The target is an RHS repeat protein from Escherichia coli.

Target sequence: SYDSLDRLEQQGGFDGRTQRYHYDLTGKLTQSEDEGLITLWHYDASDRITRRTVNGEPSEQWQYEDHGWLTEISHLSEGHRVAVHYGY

Starting binder: MRVEYLADGRWRELSPEVVRRLERDDPGVPLPGVEDGADLRVYIDSDDPLAEATRMHAILRRRGFIPAEDPAAGPYRDPELLRRLLRPRR

Backbone model:
Amino acid sequence: SYDSLDRLEQQGGFDGRTQRYHYDLTGKLTQSEDEGLITLWHYDASDRITRRTVNGEPSEQWQYEDHGWLTEISHLSEGHRVAVHYGY
Amino acid sequence: MRVEYLADGRWRELSPEVVRRLERDDPGVPLPGVEDGADLRVYIDSDDPLAEATRMHAILRRRGFIPAEDPAAGPYRDPELLRRLLRPRR
């Protein structure tokens, strides 16, 4: 979708593989496309990444504490979850 | 660093010796549950959480705990985006 897109980059490789990148007005990456694989990046109202999806499926989630510091990145792959938790 | 893994419905803790080897990116460290798809929890205490997240993410990806992705397409490769996502150091 181009409804949030303000900039598009396209990159081709030696094997003819096409990668496309979409950014919003503030320069944040919102979508990437790699040979049909669609990745979406989601942000909160403070412009902090909160989750990534790959072809509509959850892939990463990001959590923040009340002062805005990152407290956890979790990754989901093939039904397995890896969570990296940060203390301050 | 502390690392827990899910086995038989229970969270178990890796020994401190194994954790130290993982922190050094030792390829010979035995990590139970990877081949069986165990969930992991990694607890990090850091004065620079973005730098630590980036380093540990790379180690975990290289070890197969998280899927390989093209980091050139993600926020880890765009310094201006990362600066906007995380406040400067306190």

All structures and binding outcomes here were computed rather than measured.

## Round 1

The binder's Tyr43, on strand 3, packed against target His85 and was mutated Tyr43→Phe. Predicted binding was essentially unchanged, so the starting design remained the incumbent. Phenylalanine kept the contact, suggesting that the hydroxyl contributed little.

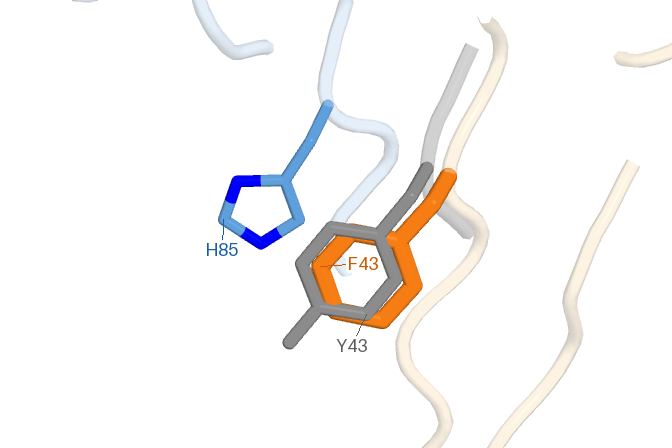
Tyr43→Phe beside target His85, with the old side chain gray, the new one orange and the target blue. Dashes in these pictures mark polar contacts in a single prediction; the description keeps to bonds found in a majority of the models.

## Round 2

Val42→Glu, Ala53→Leu and Ile66→Phe came together. Val42 had paired backbones with target Ala83 and His85 and packed on Val84; Ala53 touched target Tyr86, and Ile66 target His75 and Val82.

The variant was predicted to bind worse and could not be placed reliably. Charge or extra bulk may have disturbed this largely hydrophobic face, but no single mutation could be blamed.

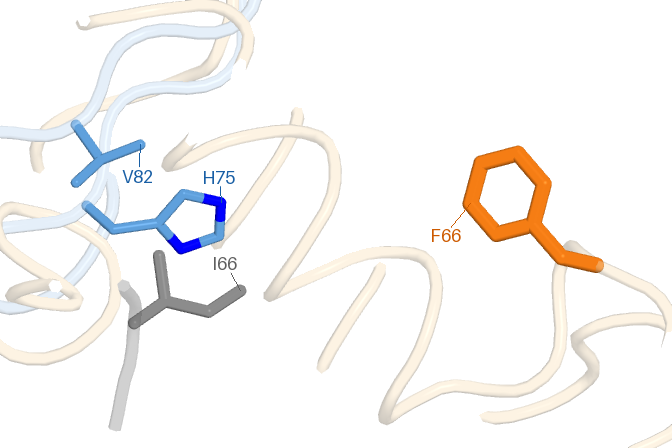
Ile66→Phe overlaid on the incumbent's pose, with target His75 and Val82.

## Round 3

Leu60→Pro replaced a helix 2 residue that only grazed target Val82 and Val84. The model predicted worse binding. Pro60 made no lasting contact, the binder shifted, and its Ile66 left target His75, although its Asp70 gained a salt bridge to target Arg52. Proline probably distorted the helix.

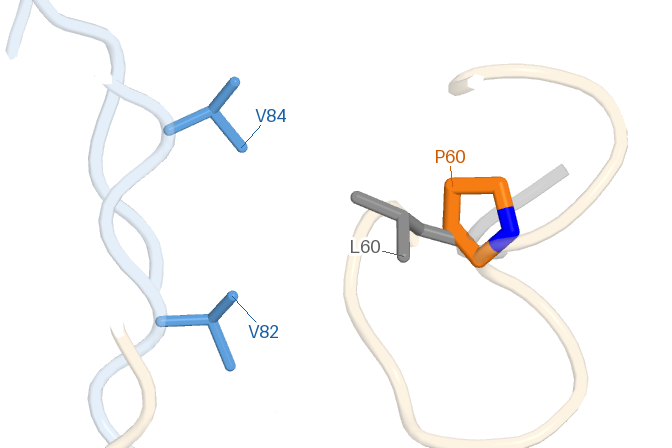
Leu60→Pro with target Val82 and Val84.

## Round 4

Leu86→Phe altered a loop residue near the binder's C-terminus that rested on target Leu70. This design was predicted to bind better and became the incumbent. Phe86 reached both Leu70 and Tyr86 of the target, while the binder's Arg87 gained a hydrogen bond to the backbone of target Tyr88. The larger ring likely covered this hydrophobic patch more fully.

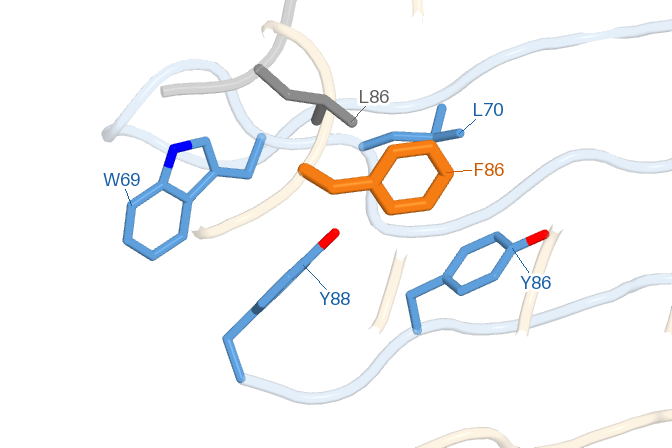
Leu86→Phe with target Trp69, Leu70, Tyr86 and Tyr88.

## Round 5

This round combined Arg41→Gln, Tyr76→Asp and Arg87→Tyr. On the target, Arg41 had brushed Ala83, Tyr76 had hydrogen-bonded to Glu60 and packed on Trp62, and Arg87 had engaged Trp69 and Tyr88.

Predicted binding stayed about level, and the incumbent stood. Asp76 and Tyr87 disengaged, but in a shifted pose Gln41 hydrogen-bonded to target His85, and the binder's Gly37 and Asp39 to target His80. Gains may have offset losses.

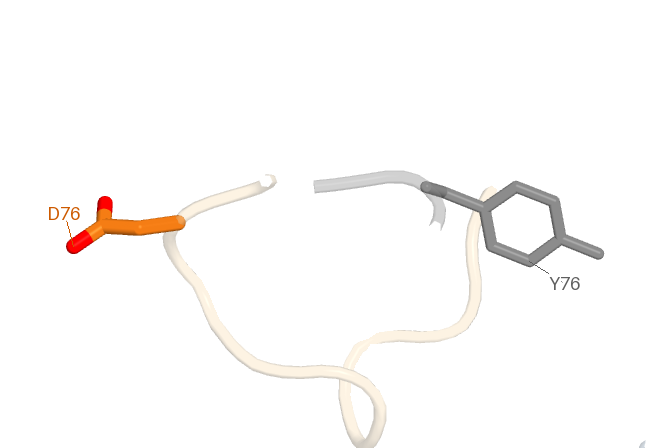
Tyr76→Asp, with no target residue near enough to draw.

## Round 6

Val42→Ile, in the strand paired with target Ala83 and His85, was joined by Phe86→Arg, at the contact with target Leu70 and Tyr86. The pair was predicted to bind far worse. Arg86 found no stable partner, and the strand slipped two residues, pairing Ile42 with target His85 and Gly87. Losing the aromatic anchor could explain the slip, though this round did not separate the mutations.

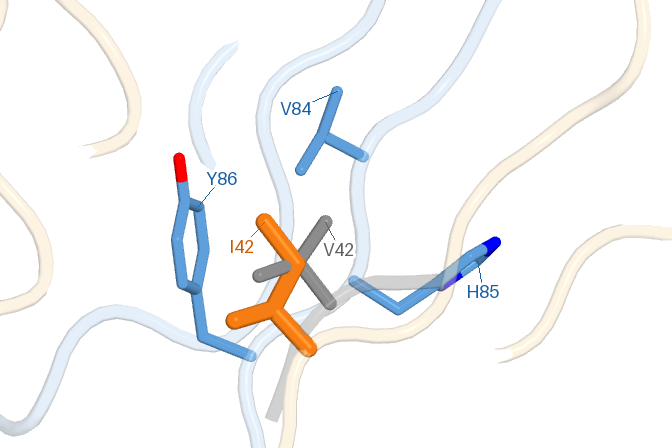
Val42→Ile with target Val84, His85 and Tyr86.

## Round 7

Val42→Ile, at the strand position packed on target Val84, returned with Ala72→Tyr, in a loop touching target Tyr21. Better binding was predicted, and both mutations entered the incumbent.

Ile42 kept valine's contacts and register, pointing to Arg86 as the likelier problem in round 6. Tyr72 only skimmed target Trp62, Leu70 and Ile73, but the binder's Glu69 formed a salt bridge with target Arg52 and its Pro71 packed on target Glu60. The loop may have settled more favorably.

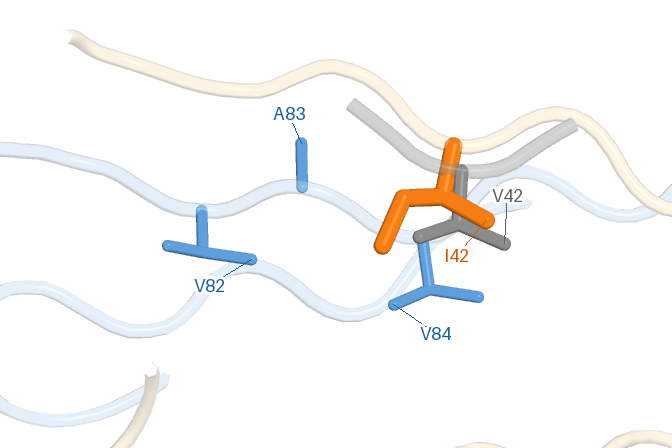
Val42→Ile with target Val82, Ala83 and Val84.

## Round 8

Arg10→Glu changed a strand 2 residue with no persistent target contact, while Tyr43→Phe revisited the ring against target His85. The variant was predicted to bind about as well as the incumbent and was not kept. Glu10 stayed uninvolved, and Phe43 again preserved the packing.

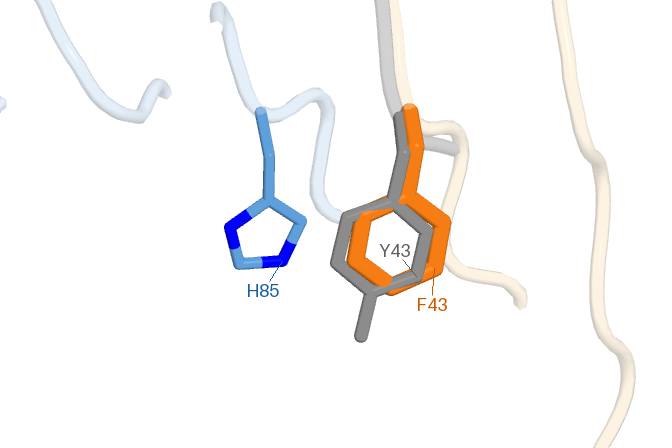
Tyr43→Phe beside target His85.

## Round 9

Ile66→Asp and Leu85→Glu introduced acidic side chains. Ile66 had packed on target His75 and Val82; Leu85, in helix 3, had packed on target Tyr64 and paired backbones with target Leu70.

Far worse binding was predicted. Asp66 disengaged, Glu85 instead hydrogen-bonded to the backbone of target Ile49, and the binder's strand slipped again. Both sites probably favor nonpolar packing, since burying a carboxylate is costly.

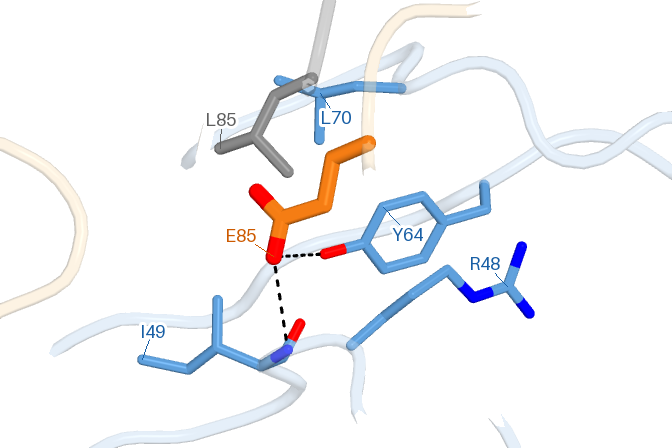
Leu85→Glu with target Arg48, Ile49, Tyr64 and Leu70.

## Round 10

Pro67→Ala changed a loop residue lying against target Ser77, and Arg84→Met a helix 3 residue in marginal contact with target Gly68 and Trp69. The result was predicted to bind far worse, with no dependable pose. These modest contacts did not explain the loss, although proline may have been bracing the loop that carries the binder's Ile66.

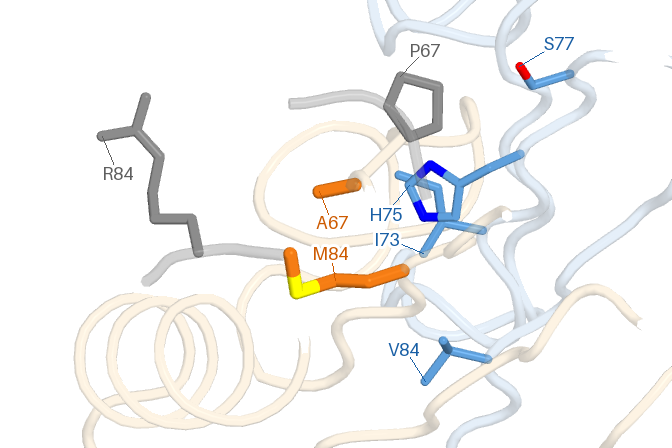
Pro67→Ala and Arg84→Met overlaid on the incumbent's pose, with target Ile73, His75, Ser77 and Val84.

## Round 11

The mutations were Ala53→Lys, Pro75→Tyr and Phe86→Arg. On the target, Ala53 had contacted Tyr86, Pro75 had contacted Trp41, and Phe86 had covered Leu70 and Tyr86.

This variant was predicted to bind worse and took a different pose. Lys53 reached target Tyr86 and Tyr88, but Tyr75 merely grazed target Asp47, and Arg86 again had no partner. Lost ring packing at positions 75 and 86 was a plausible cause.

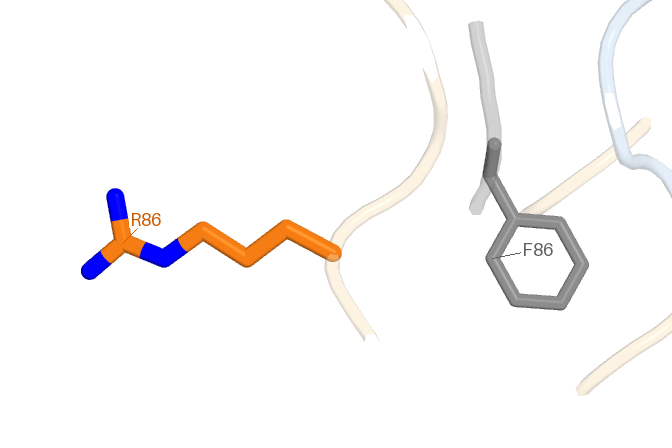
Phe86→Arg, with no target residue near enough to draw.

## Round 12

Pro67→Arg, Pro75→Ala and Arg87→Tyr replaced residues that touched, respectively, target Ser77, Trp41, and Trp69 with Tyr88. The prediction was for far worse binding.

Arg67 and Tyr87 made no lasting contacts, and Ala75 hardly reached Trp41. As the pose shifted, the binder's Ile66, Glu69 and Pro71 lost target Val82, Arg52 and Glu60. Because Tyr87 had appeared in neutral round 5, a loop loosened by losing its prolines seemed the likelier explanation.

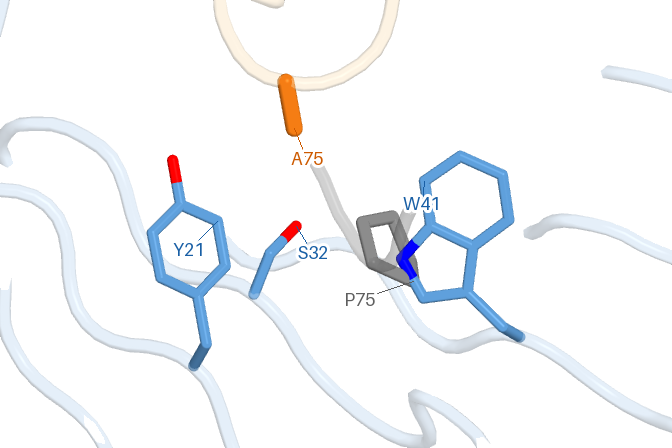
Pro75→Ala with target Tyr21, Ser32 and Trp41.

## Round 13

Tyr43→Phe, beside target His85, accompanied His57→Gln and Leu85→Phe. His57, in helix 2, had hydrogen-bonded to target His75 and packed on Val84; Leu85 had met target Tyr64 and Leu70.

The combination was predicted to bind worse. Phe43 kept its contact, Gln57 only brushed the target, and Phe85 retained leucine's contacts while adding target Arg48. Given the earlier neutrality of Phe43, suspicion fell on positions 57 and 85.

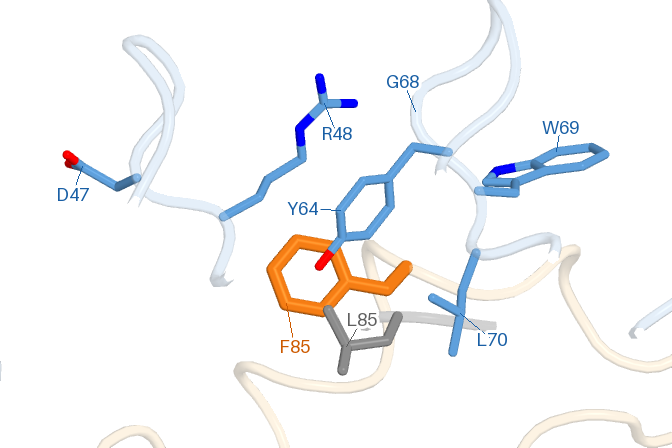
Leu85→Phe with target Arg48, Tyr64, Trp69 and Leu70.

## Round 14

Ala7→Val, on strand 1 and without target contacts, was combined with Tyr43→Phe, against target His85, and His57→Asp, at the contact with target His75 and Val84. The design was predicted to bind better, and all three mutations were carried forward.

Phe43 still packed on His85, while neither Val7 nor Asp57 steadily touched the target, so contacts did not explain the gain. His57 appeared dispensable, making Phe85 a stronger suspect in round 13.

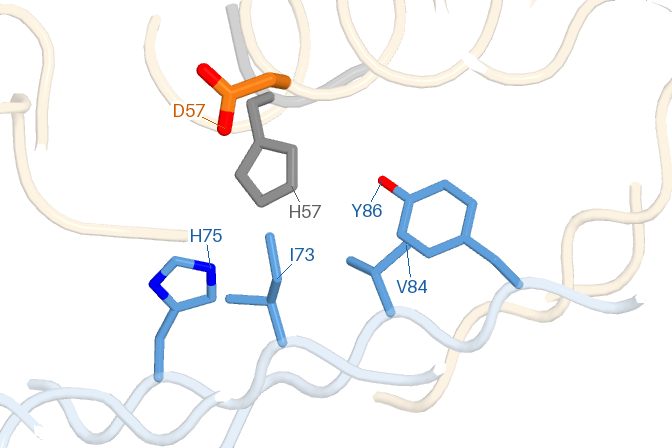
His57→Asp with target Ile73, His75, Val84 and Tyr86.

## Round 15

Leu85→Arg alone replaced the side chain packed on target Tyr64. It was predicted to bind worse. Arg85 kept the backbone pairing with target Leu70 but traded Tyr64 for target Arg48. Lost hydrophobic packing and neighboring positive charges probably outweighed a new contact between the binder's Leu60 and target Val82.

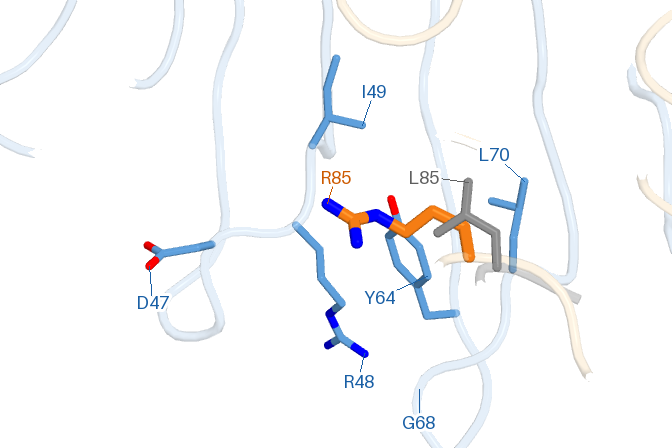
Leu85→Arg with target Arg48, Ile49, Tyr64 and Leu70.

## Round 16

Arg41→Gln and Phe65→Leu changed residues with only glancing contacts, the former with target Ala83 and His85, the latter with target Val82. Together they were predicted to bind better and were adopted.

Gln41 hydrogen-bonded to target His85, as in round 5, the Leu65 backbone hydrogen-bonded to target His80, and the binder's Pro67 gained packing on target His75. The smaller side chains may have allowed a closer fit, though neither mutation was isolated.

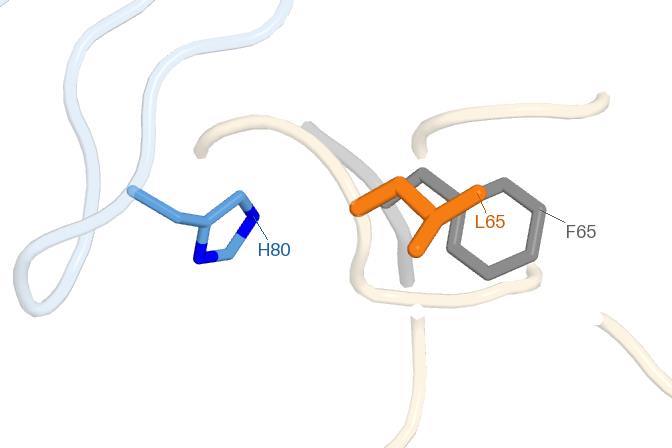
Phe65→Leu beside target His80.

## What the predictions favor

The round 16 design was the best overall, predicted to bind far better than the start through a confidently modelled interface. It carried Ala7→Val, Arg41→Gln, Val42→Ile, Tyr43→Phe, His57→Asp, Phe65→Leu, Ala72→Tyr and Leu86→Phe.

Final binder: MRVEYLVDGRWRELSPEVVRRLERDDPGVPLPGVEDGADLQIFIDSDDPLAEATRMDAILRRRGLIPAEDPYAGPYRDPELLRRLFRPRR

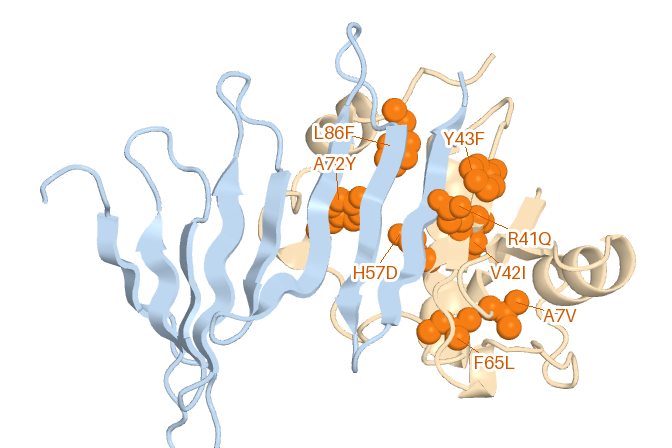
The final complex, with the target pale blue, the binder pale orange and the mutated side chains as orange spheres.

The predictions favored a binder strand, Leu40 to Ile44, paired in register with target Arg81 to Gly87. Its hydrophobic side chains at 40, 42 and 44 covered target Val82, Val84 and Tyr86, while glutamine at 41 and either aromatic tested at 43 suited target His85.

In the binder's long loop, the favored arrangement placed Ile66 on target His75 and Val82, Glu69 against target Arg52, Tyr72 on target Trp62, and prolines at 67 and 75. Near the C-terminus, the clearest preferences were phenylalanine at 86, over target Leu70 and Tyr86, and leucine at 85, against target Tyr64.

The predictions argued against proline at binder position 60, charge at 66, 85 or 86, and replacing those loop prolines, although much of that evidence came from combined mutations.